User: A phenylalanine near the C-terminus stands out in this site on the cysteine-rich CPCC domain-containing protein from Listeria booriae. How does the starting nanobody meet it?

Target: MNHEEEVLLECFCCHYLTIKERGNYEICAVCGWEDDGSNNKEIYSNANHMTLLEGQANFQKKHHSIKTIDLEISLKIREKYFLAE

Starting nanobody: QVQLQESGGGLVQAGGSLRLSCTTSGFTLSITQLSWFRQAPGEEREFVGAIEVRTGSTYYADSVKGRFTISRDNAKNTFYLQMNSLKTEDTAVYYCAAFILRPLGNHGYRATIYWGQGTQVTVSS

In silico complex, binder last:
Amino acid sequence: MNHEEEVLLECFCCHYLTIKERGNYEICAVCGWEDDGSNNKEIYSNANHMTLLEGQANFQKKHHSIKTIDLEISLKIREKYFLAE
Amino acid sequence: QVQLQESGGGLVQAGGSLRLSCTTSGFTLSITQLSWFRQAPGEEREFVGAIEVRTGSTYYADSVKGRFTISRDNAKNTFYLQMNSLKTEDTAVYYCAAFILRPLGNHGYRATIYWGQGTQVTVSS
Repeated sequence: MNHEEEVLLECFCCHYLTIKERGNYEICAVCGWEDDGSNNKEIYSNANHMTLLEGQANFQKKHHSIKTIDLEISLKIREKYFLAE
Repeated sequence: QVQLQESGGGLVQAGGSLRLSCTTSGFTLSITQLSWFRQAPGEEREFVGAIEVRTGSTYYADSVKGRFTISRDNAKNTFYLQMNSLKTEDTAVYYCAAFILRPLGNHGYRATIYWGQGTQVTVSS
């Protein structure tokens, strides 16, 4: 049967599977977080000009139904982006 | 052996309705998402809609929202695409797809997408 496989990493800000290589400053297609490799909520991210905790809070504030809205955005951008469990 | 089998395609007049079915079999891992895609000649494959298996939540492309509905029959391992108010622009080969996530640890996942063989939908004016 025809199939495709790849390894996907969680964006630490929005938790969608949008990152191909950890710590390579890839920009998350869902939330715009630039991945500097850190999952420490309190460390200031120079690339994002805020802490990870602030980024997570900003993302939640912008999205009232995060699973519904974010899944729809992810599918429009890339059919492979999905919320991590 | 993993299989996705589409059925229900055919020729229909604009304004009409058609229901596609996708039967899944042979999956040993839990399917995360079941989706419909379509591809018209000379175009890239386009997302139509999806159902997240765990929650039952459905999602649709803007071009079909309000006209197409996805549903599941858990007892039959089948999910459906009900297409209403069909337009000539809906003419395409329709594919079902199963999306499976396997955790690898350290916030990584192996994502696998299984594709059906497709069923032709033709909408005449």

Model: All structures and binding outcomes here are computational estimates, and none has been measured. Numbering runs sequentially along each chain, with no antibody scheme.

That residue is target Phe82, which lies against binder Thr32 and Gln33 in CDR1 and Phe99 and Leu101 in CDR3. Binder residues 107 to 115 also run alongside the target's acidic N-terminal strand, with alternate residues forming backbone hydrogen bonds. Each step is compared with the parent, the best design so far.

User: Binder Ile113 in CDR3 pairs its backbone with target Glu4. What does I113E do?

Model: Predicted binding is reduced, and the variant has no reliable bound pose. Glutamate can form the same backbone bond, so the likely problem is its side chain, which puts negative charge beside an acidic strand.

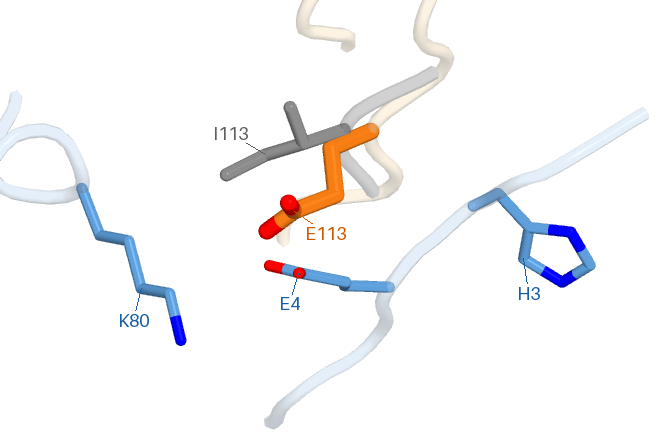
I113E is laid onto the parent's pose near target His3, Glu4 and Lys80, with the old side chain gray, the new one orange and target residues blue. Here and below, any dashes link polar atoms that lie close in one sampled model; the text follows the consensus of the predictions, so the two can differ.

User: What about Q33Y+H107Y+G108W? Binder Gln33 rests on target Phe82, and Gly108 grazes target Leu8 and Leu9. Binder His107 hydrogen-bonds to target Glu10 and Asn39 and touches Phe12.

Model: The combination is expected to reduce affinity. Its placement is uncertain; the bulky rings may crowd the interface, but no single mutation can be blamed.

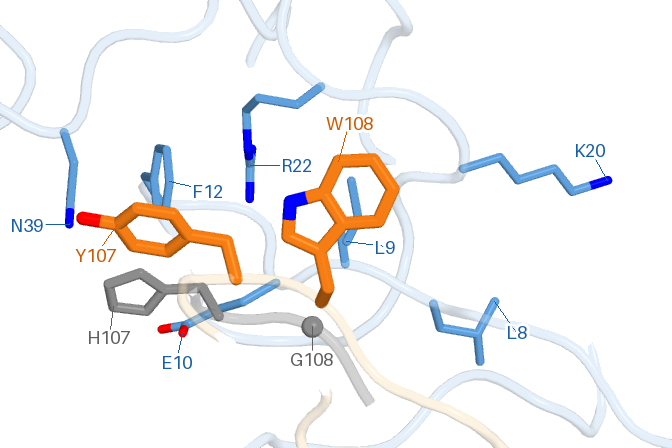
H107Y and G108W are overlaid on the parent's pose near target Leu8, Leu9, Glu10 and Phe12.

User: Binder Leu104 in CDR3 lies against target Val7. How does L104W fare?

Model: It is predicted to be damaging, leaving no dependable pose. Both side chains are hydrophobic, so tryptophan's size or shape may be what suits this small contact poorly.

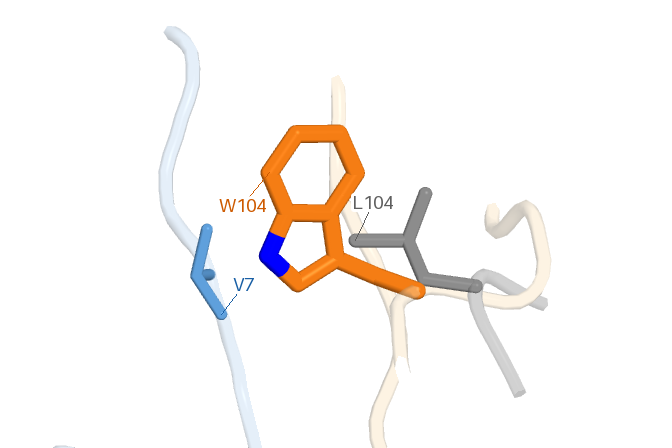
L104W is shown beside target Val7.

User: Binder Tyr109 in CDR3 pairs with the backbone of target Leu8 and covers Leu17 and Ala84. What happens with Y109E?

Model: Predicted binding falls, and the new contacts cannot be assigned. A carboxylate is probably a poor substitute for a ring on this nonpolar patch.

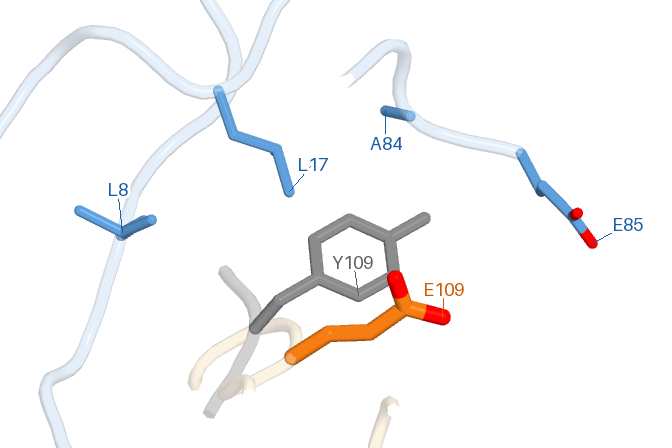
Y109E is laid onto the parent's pose by target Leu8, Leu17, Ala84 and Glu85.

User: And Y59N+F99E+Y114T? Binder Tyr59 in CDR2 touches target Thr68 and Leu71, while binder Phe99 and Tyr114 meet target Phe82 and His3, respectively.

Model: Together they are expected to reduce affinity. No convincing complex emerges, plausibly because smaller polar groups replace aromatic packing across the interface.

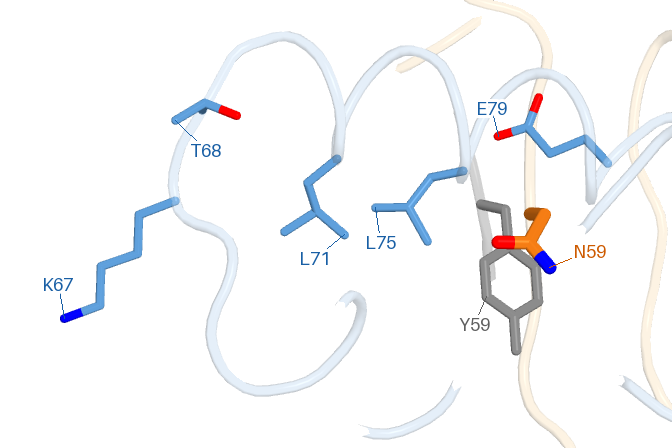
Y59N appears with target Thr68, Leu71 and Leu75.

User: Binder Arg54 in CDR2 just reaches target Glu85, and binder Ala111 and Ile113 pair with the backbones of target Glu6 and Glu4. Ala111 also touches target Leu8. What of R54H+A111H+I113N?

Model: This step is predicted to be damaging, with no trustworthy pose. More polar side chains may disturb the strand pairing, though their effects cannot be separated from the loss of arginine.

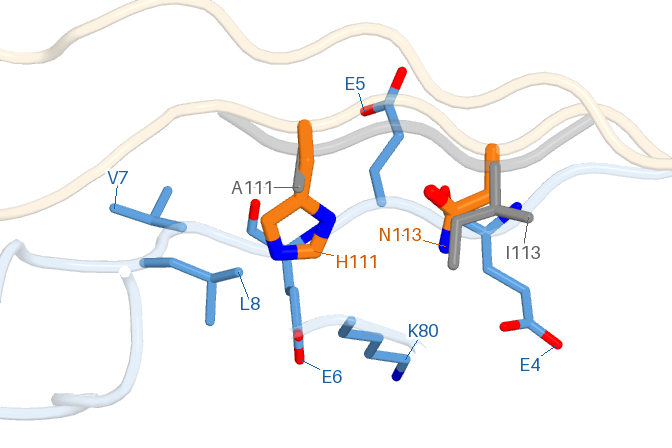
A111H and I113N are overlaid on the parent's pose along target Glu4, Glu6 and Leu8.

User: H107P+I113E changes the binder's backbone partners for target Glu10 and Glu4. What follows?

Model: Predicted binding is reduced, and the arrangement is unresolved. Proline lacks a backbone amide hydrogen, which could interrupt pairing, but I113E is already unfavorable alone.

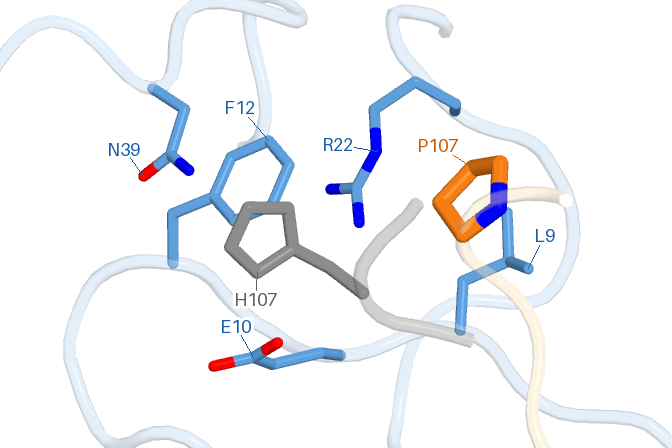
H107P is shown near target Glu10, Phe12 and Asn39.

User: What does I113G do opposite target Glu4?

Model: It is expected to reduce affinity, again without a reliable pose. Glycine is uncharged, so repulsion cannot be the whole explanation at this position. Isoleucine's branched, strand-favoring side chain may help hold the backbone in shape.

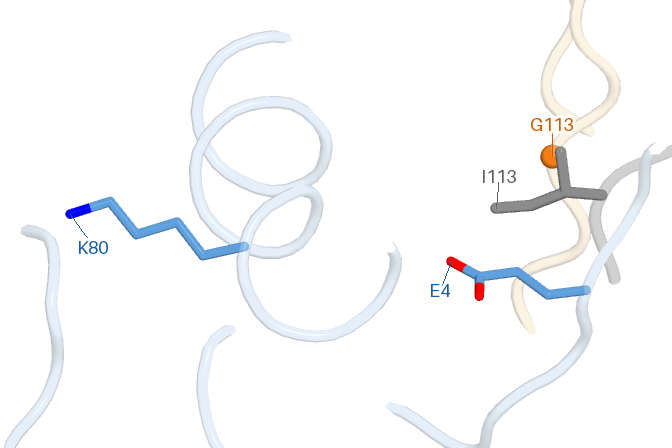
I113G appears beside target Glu4 and Lys80.

User: How about Y109F, at the binder tyrosine over target Leu17 and Ala84?

Model: Removing just the hydroxyl is predicted to be damaging, and the binder cannot be placed with confidence. Tyrosine seems to offer more than a ring, although the parent's contacts do not explain what.

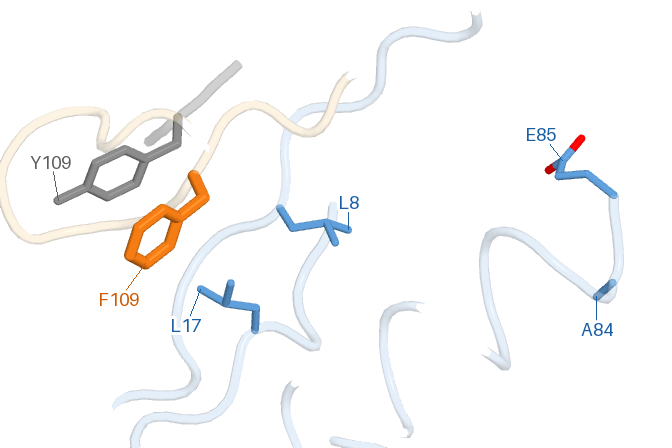
Y109F is shown with target Leu8, Leu17, Ala84 and Glu85.

User: Q33D+H107P+I113E alters the residues facing target Phe82, Glu10 and Glu4, respectively. What is the result?

Model: Predicted binding drops, with no clear docking position. Added negative charge may suit this acidic site badly, but with I113E present the step says little about binder Asp33 itself.

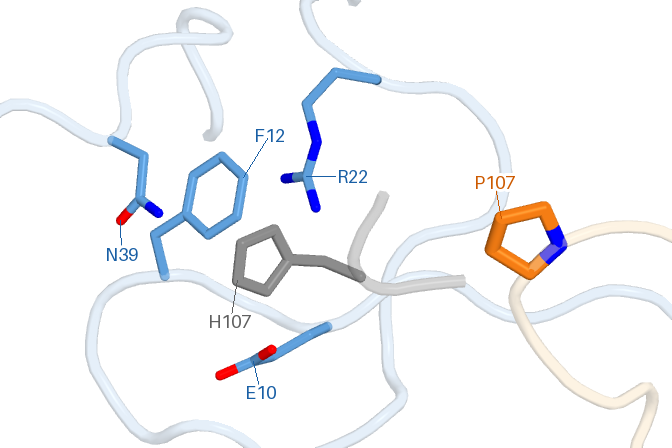
H107P is laid onto the parent's pose near target Glu10, Phe12, Arg22 and Asn39.

User: And Y59N+H107R? Binder Tyr59 meets target Thr68 and Leu71, and binder His107 meets target Glu10, Phe12 and Asn39.

Model: The pair is expected to reduce affinity, and its contacts are uncertain. Arginine might complement target Glu10, but losing the histidine's fit or the tyrosine's packing could outweigh that.

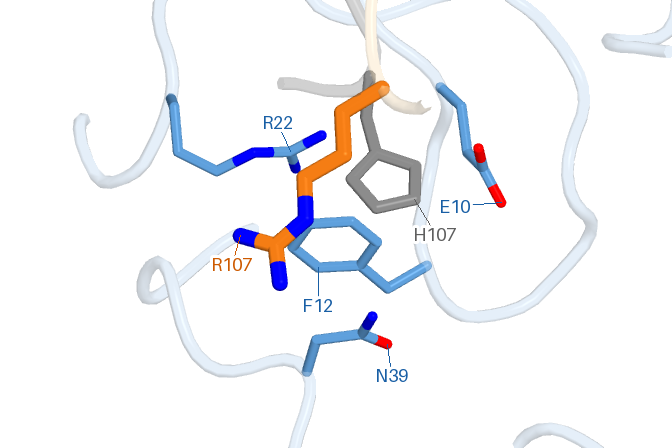
H107R appears among target Glu10, Phe12, Arg22 and Asn39.

User: What about Y109I+I113D, at the backbone partners of target Leu8 and Glu4?

Model: Predicted binding is reduced, and no credible pose results. This agrees with the single mutations at both positions, which suggest that the original side chains support the paired strand.

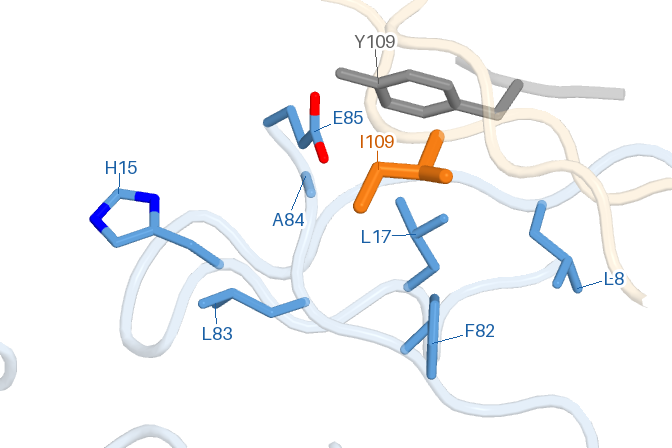
Y109I is overlaid on the parent's pose near target Leu8, Leu17, Phe82 and Ala84.

User: Binder Gln33 rests against target Phe82. What does Q33R do?

Model: It is expected to enhance affinity greatly, and this variant becomes the parent. Binder Arg33 keeps the Phe82 contact, lies along target Arg78 and hydrogen-bonds to the backbones of target Arg78 and Tyr81. Elsewhere, binder Tyr59 gains contact with target Leu75, while binder Ala111 loses target Leu8.

Arginine's length and hydrogen-bond donors probably let it reach free carbonyls where the target helix ends, anchoring the binder at a spot apart from the strand.

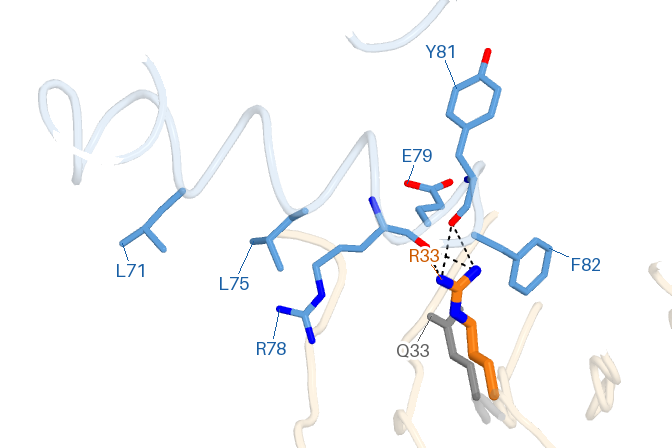
Q33R is shown with target Arg78, Glu79, Tyr81 and Phe82.

User: Binder Ser57 in CDR2 only brushes target Arg78. How does S57Y fare?

Model: Predicted binding is essentially unchanged, so the parent keeps serine. The tyrosine does settle against target Leu71 and Arg78, but that extra packing apparently adds little.

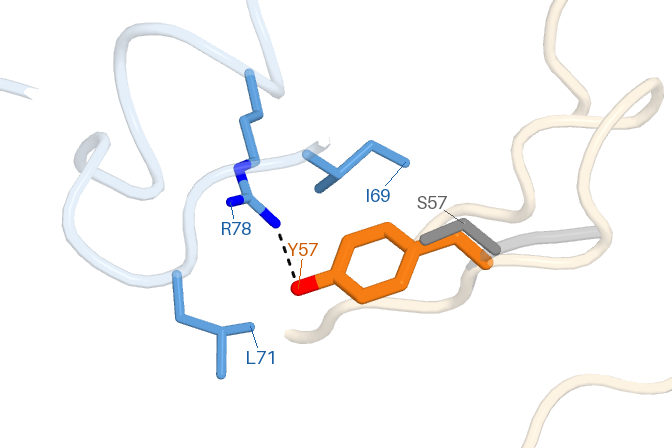
S57Y appears beside target Ile69, Leu71 and Arg78.

User: What about L101I+A111I+T112N in CDR3? Binder Leu101 touches target Leu17 and Phe82, and Ala111 pairs with target Glu6. Binder Thr112 contacts target His3 and Glu5, hydrogen-bonding to the latter.

Model: The set is predicted to be advantageous and is carried forward. Binder Ile111 keeps the backbone bond and reaches target Leu8 and Phe82. Binder Ile101 retains target Phe82 but loses Leu17, and binder Asn112 trades threonine's contacts for a hydrogen bond to target His3. In the binder framework, Trp115 gains packing with target Asn2 and a hydrogen bond to Glu4.

Filling the hydrophobic space beside position 111 is a plausible cause, though the step isolates none of the mutations.

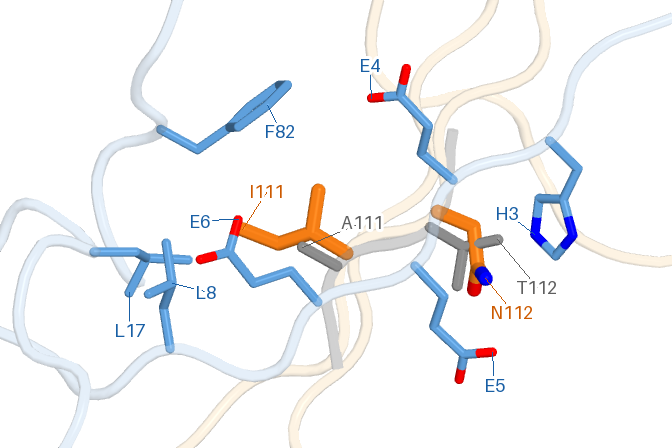
A111I and T112N are shown with target His3, Glu5, Glu6, Leu8 and Phe82.

User: Binder Phe99 lies against target Phe82, and binder Asn112 bonds to target His3. What happens with F99V+N112T?

Model: Predicted binding is improved, making this the new parent. Binder Val99 still touches target Phe82, and the restored Thr112 lies against target His3 and Glu5. Binder Tyr59 gains a hydrogen bond to the backbone of target Arg78, while binder Trp115 loses its bond to target Glu4.

The smaller valine may let the surfaces settle together, and threonine generally suits strands better than asparagine. Either or both could account for the gain.

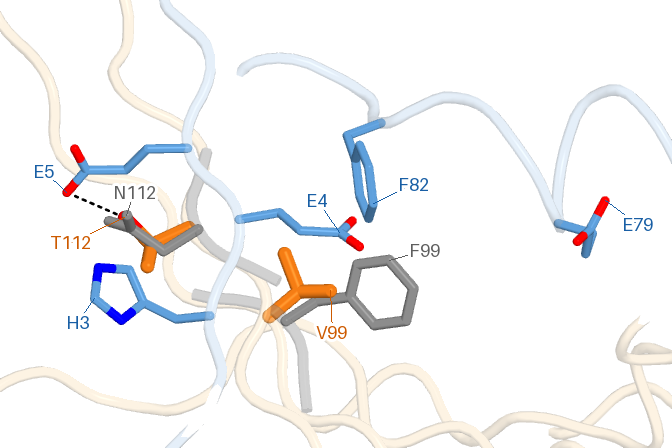
N112T and F99V appear with target His3, Glu5, Glu79 and Phe82.

User: And R54K+I111Y? Binder Arg54 now forms a salt bridge with target Glu85, and binder Ile111 touches target Leu8, Leu17 and Phe82.

Model: This pair is expected to reduce affinity, so the parent stays. Binder Lys54 preserves the salt bridge. Binder Tyr111 keeps its backbone bond and its contacts with target Leu8 and Phe82, but leans on Glu6 in place of Leu17. Nearby, binder Ile113 gains packing with target Glu4, and binder Thr112 loses target His3. Tyrosine may fit the hydrophobic cluster less well, although lysine could also contribute.

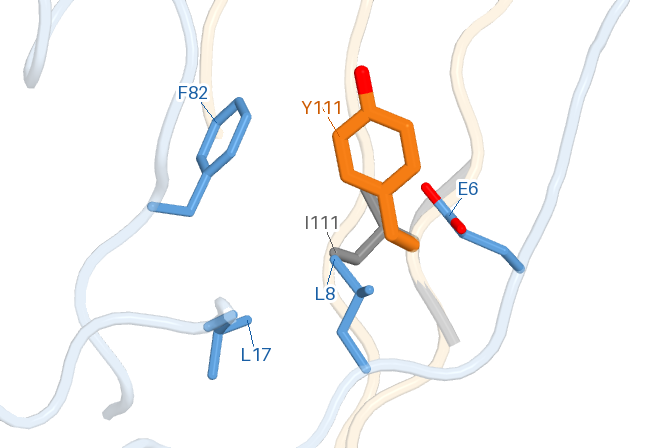
I111Y is shown among target Glu6, Leu8, Leu17 and Phe82.

User: Which design comes out best overall?

Model: It carries Q33R+F99V+L101I+A111I, with binder position 112 back at threonine. Its predicted binding is greatly improved over the start, and its interface is modelled with confidence.

Final nanobody: QVQLQESGGGLVQAGGSLRLSCTTSGFTLSITRLSWFRQAPGEEREFVGAIEVRTGSTYYADSVKGRFTISRDNAKNTFYLQMNSLKTEDTAVYYCAAVIIRPLGNHGYRITIYWGQGTQVTVSS

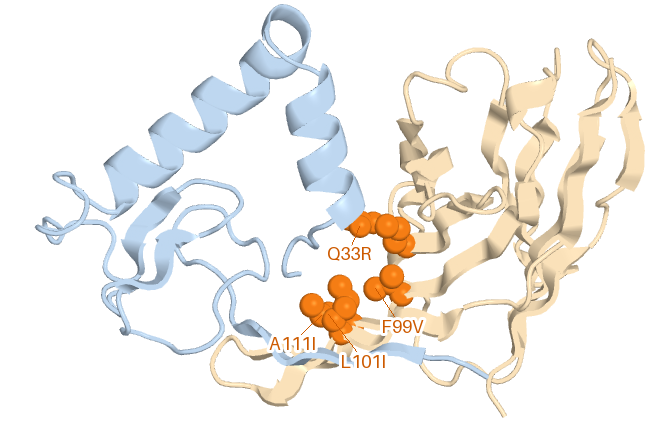
The whole final complex shows the target in pale blue and the binder in pale orange, with side chains that differ from the start as orange spheres.

User: What does this target want from a binder?

Model: The predictions most clearly favor arginine at binder position 33, which in the final model bonds to the backbones of target Arg78, Glu79 and Tyr81. Around target Phe82 they favor compact, branched hydrophobic side chains at binder positions 99, 101 and 111, though that evidence comes from combined mutations. Binder Tyr59 and Phe47 cover the target helix at Leu75, and binder Arg54 pairs with target Glu85.

They also favor an intact binder strand, with His107, Tyr109, Ile111, Ile113 and Trp115 pairing with target Glu10, Leu8, Glu6, Glu4 and Asn2, respectively. Single mutations of the starting binder support keeping tyrosine at 109, isoleucine at 113 and leucine at 104.

The predictions argue against glutamate at binder position 109 or 113, phenylalanine at 109, glycine at 113 and tryptophan at 104. More tentatively, they disfavor replacing binder His107 or putting a ring at 111.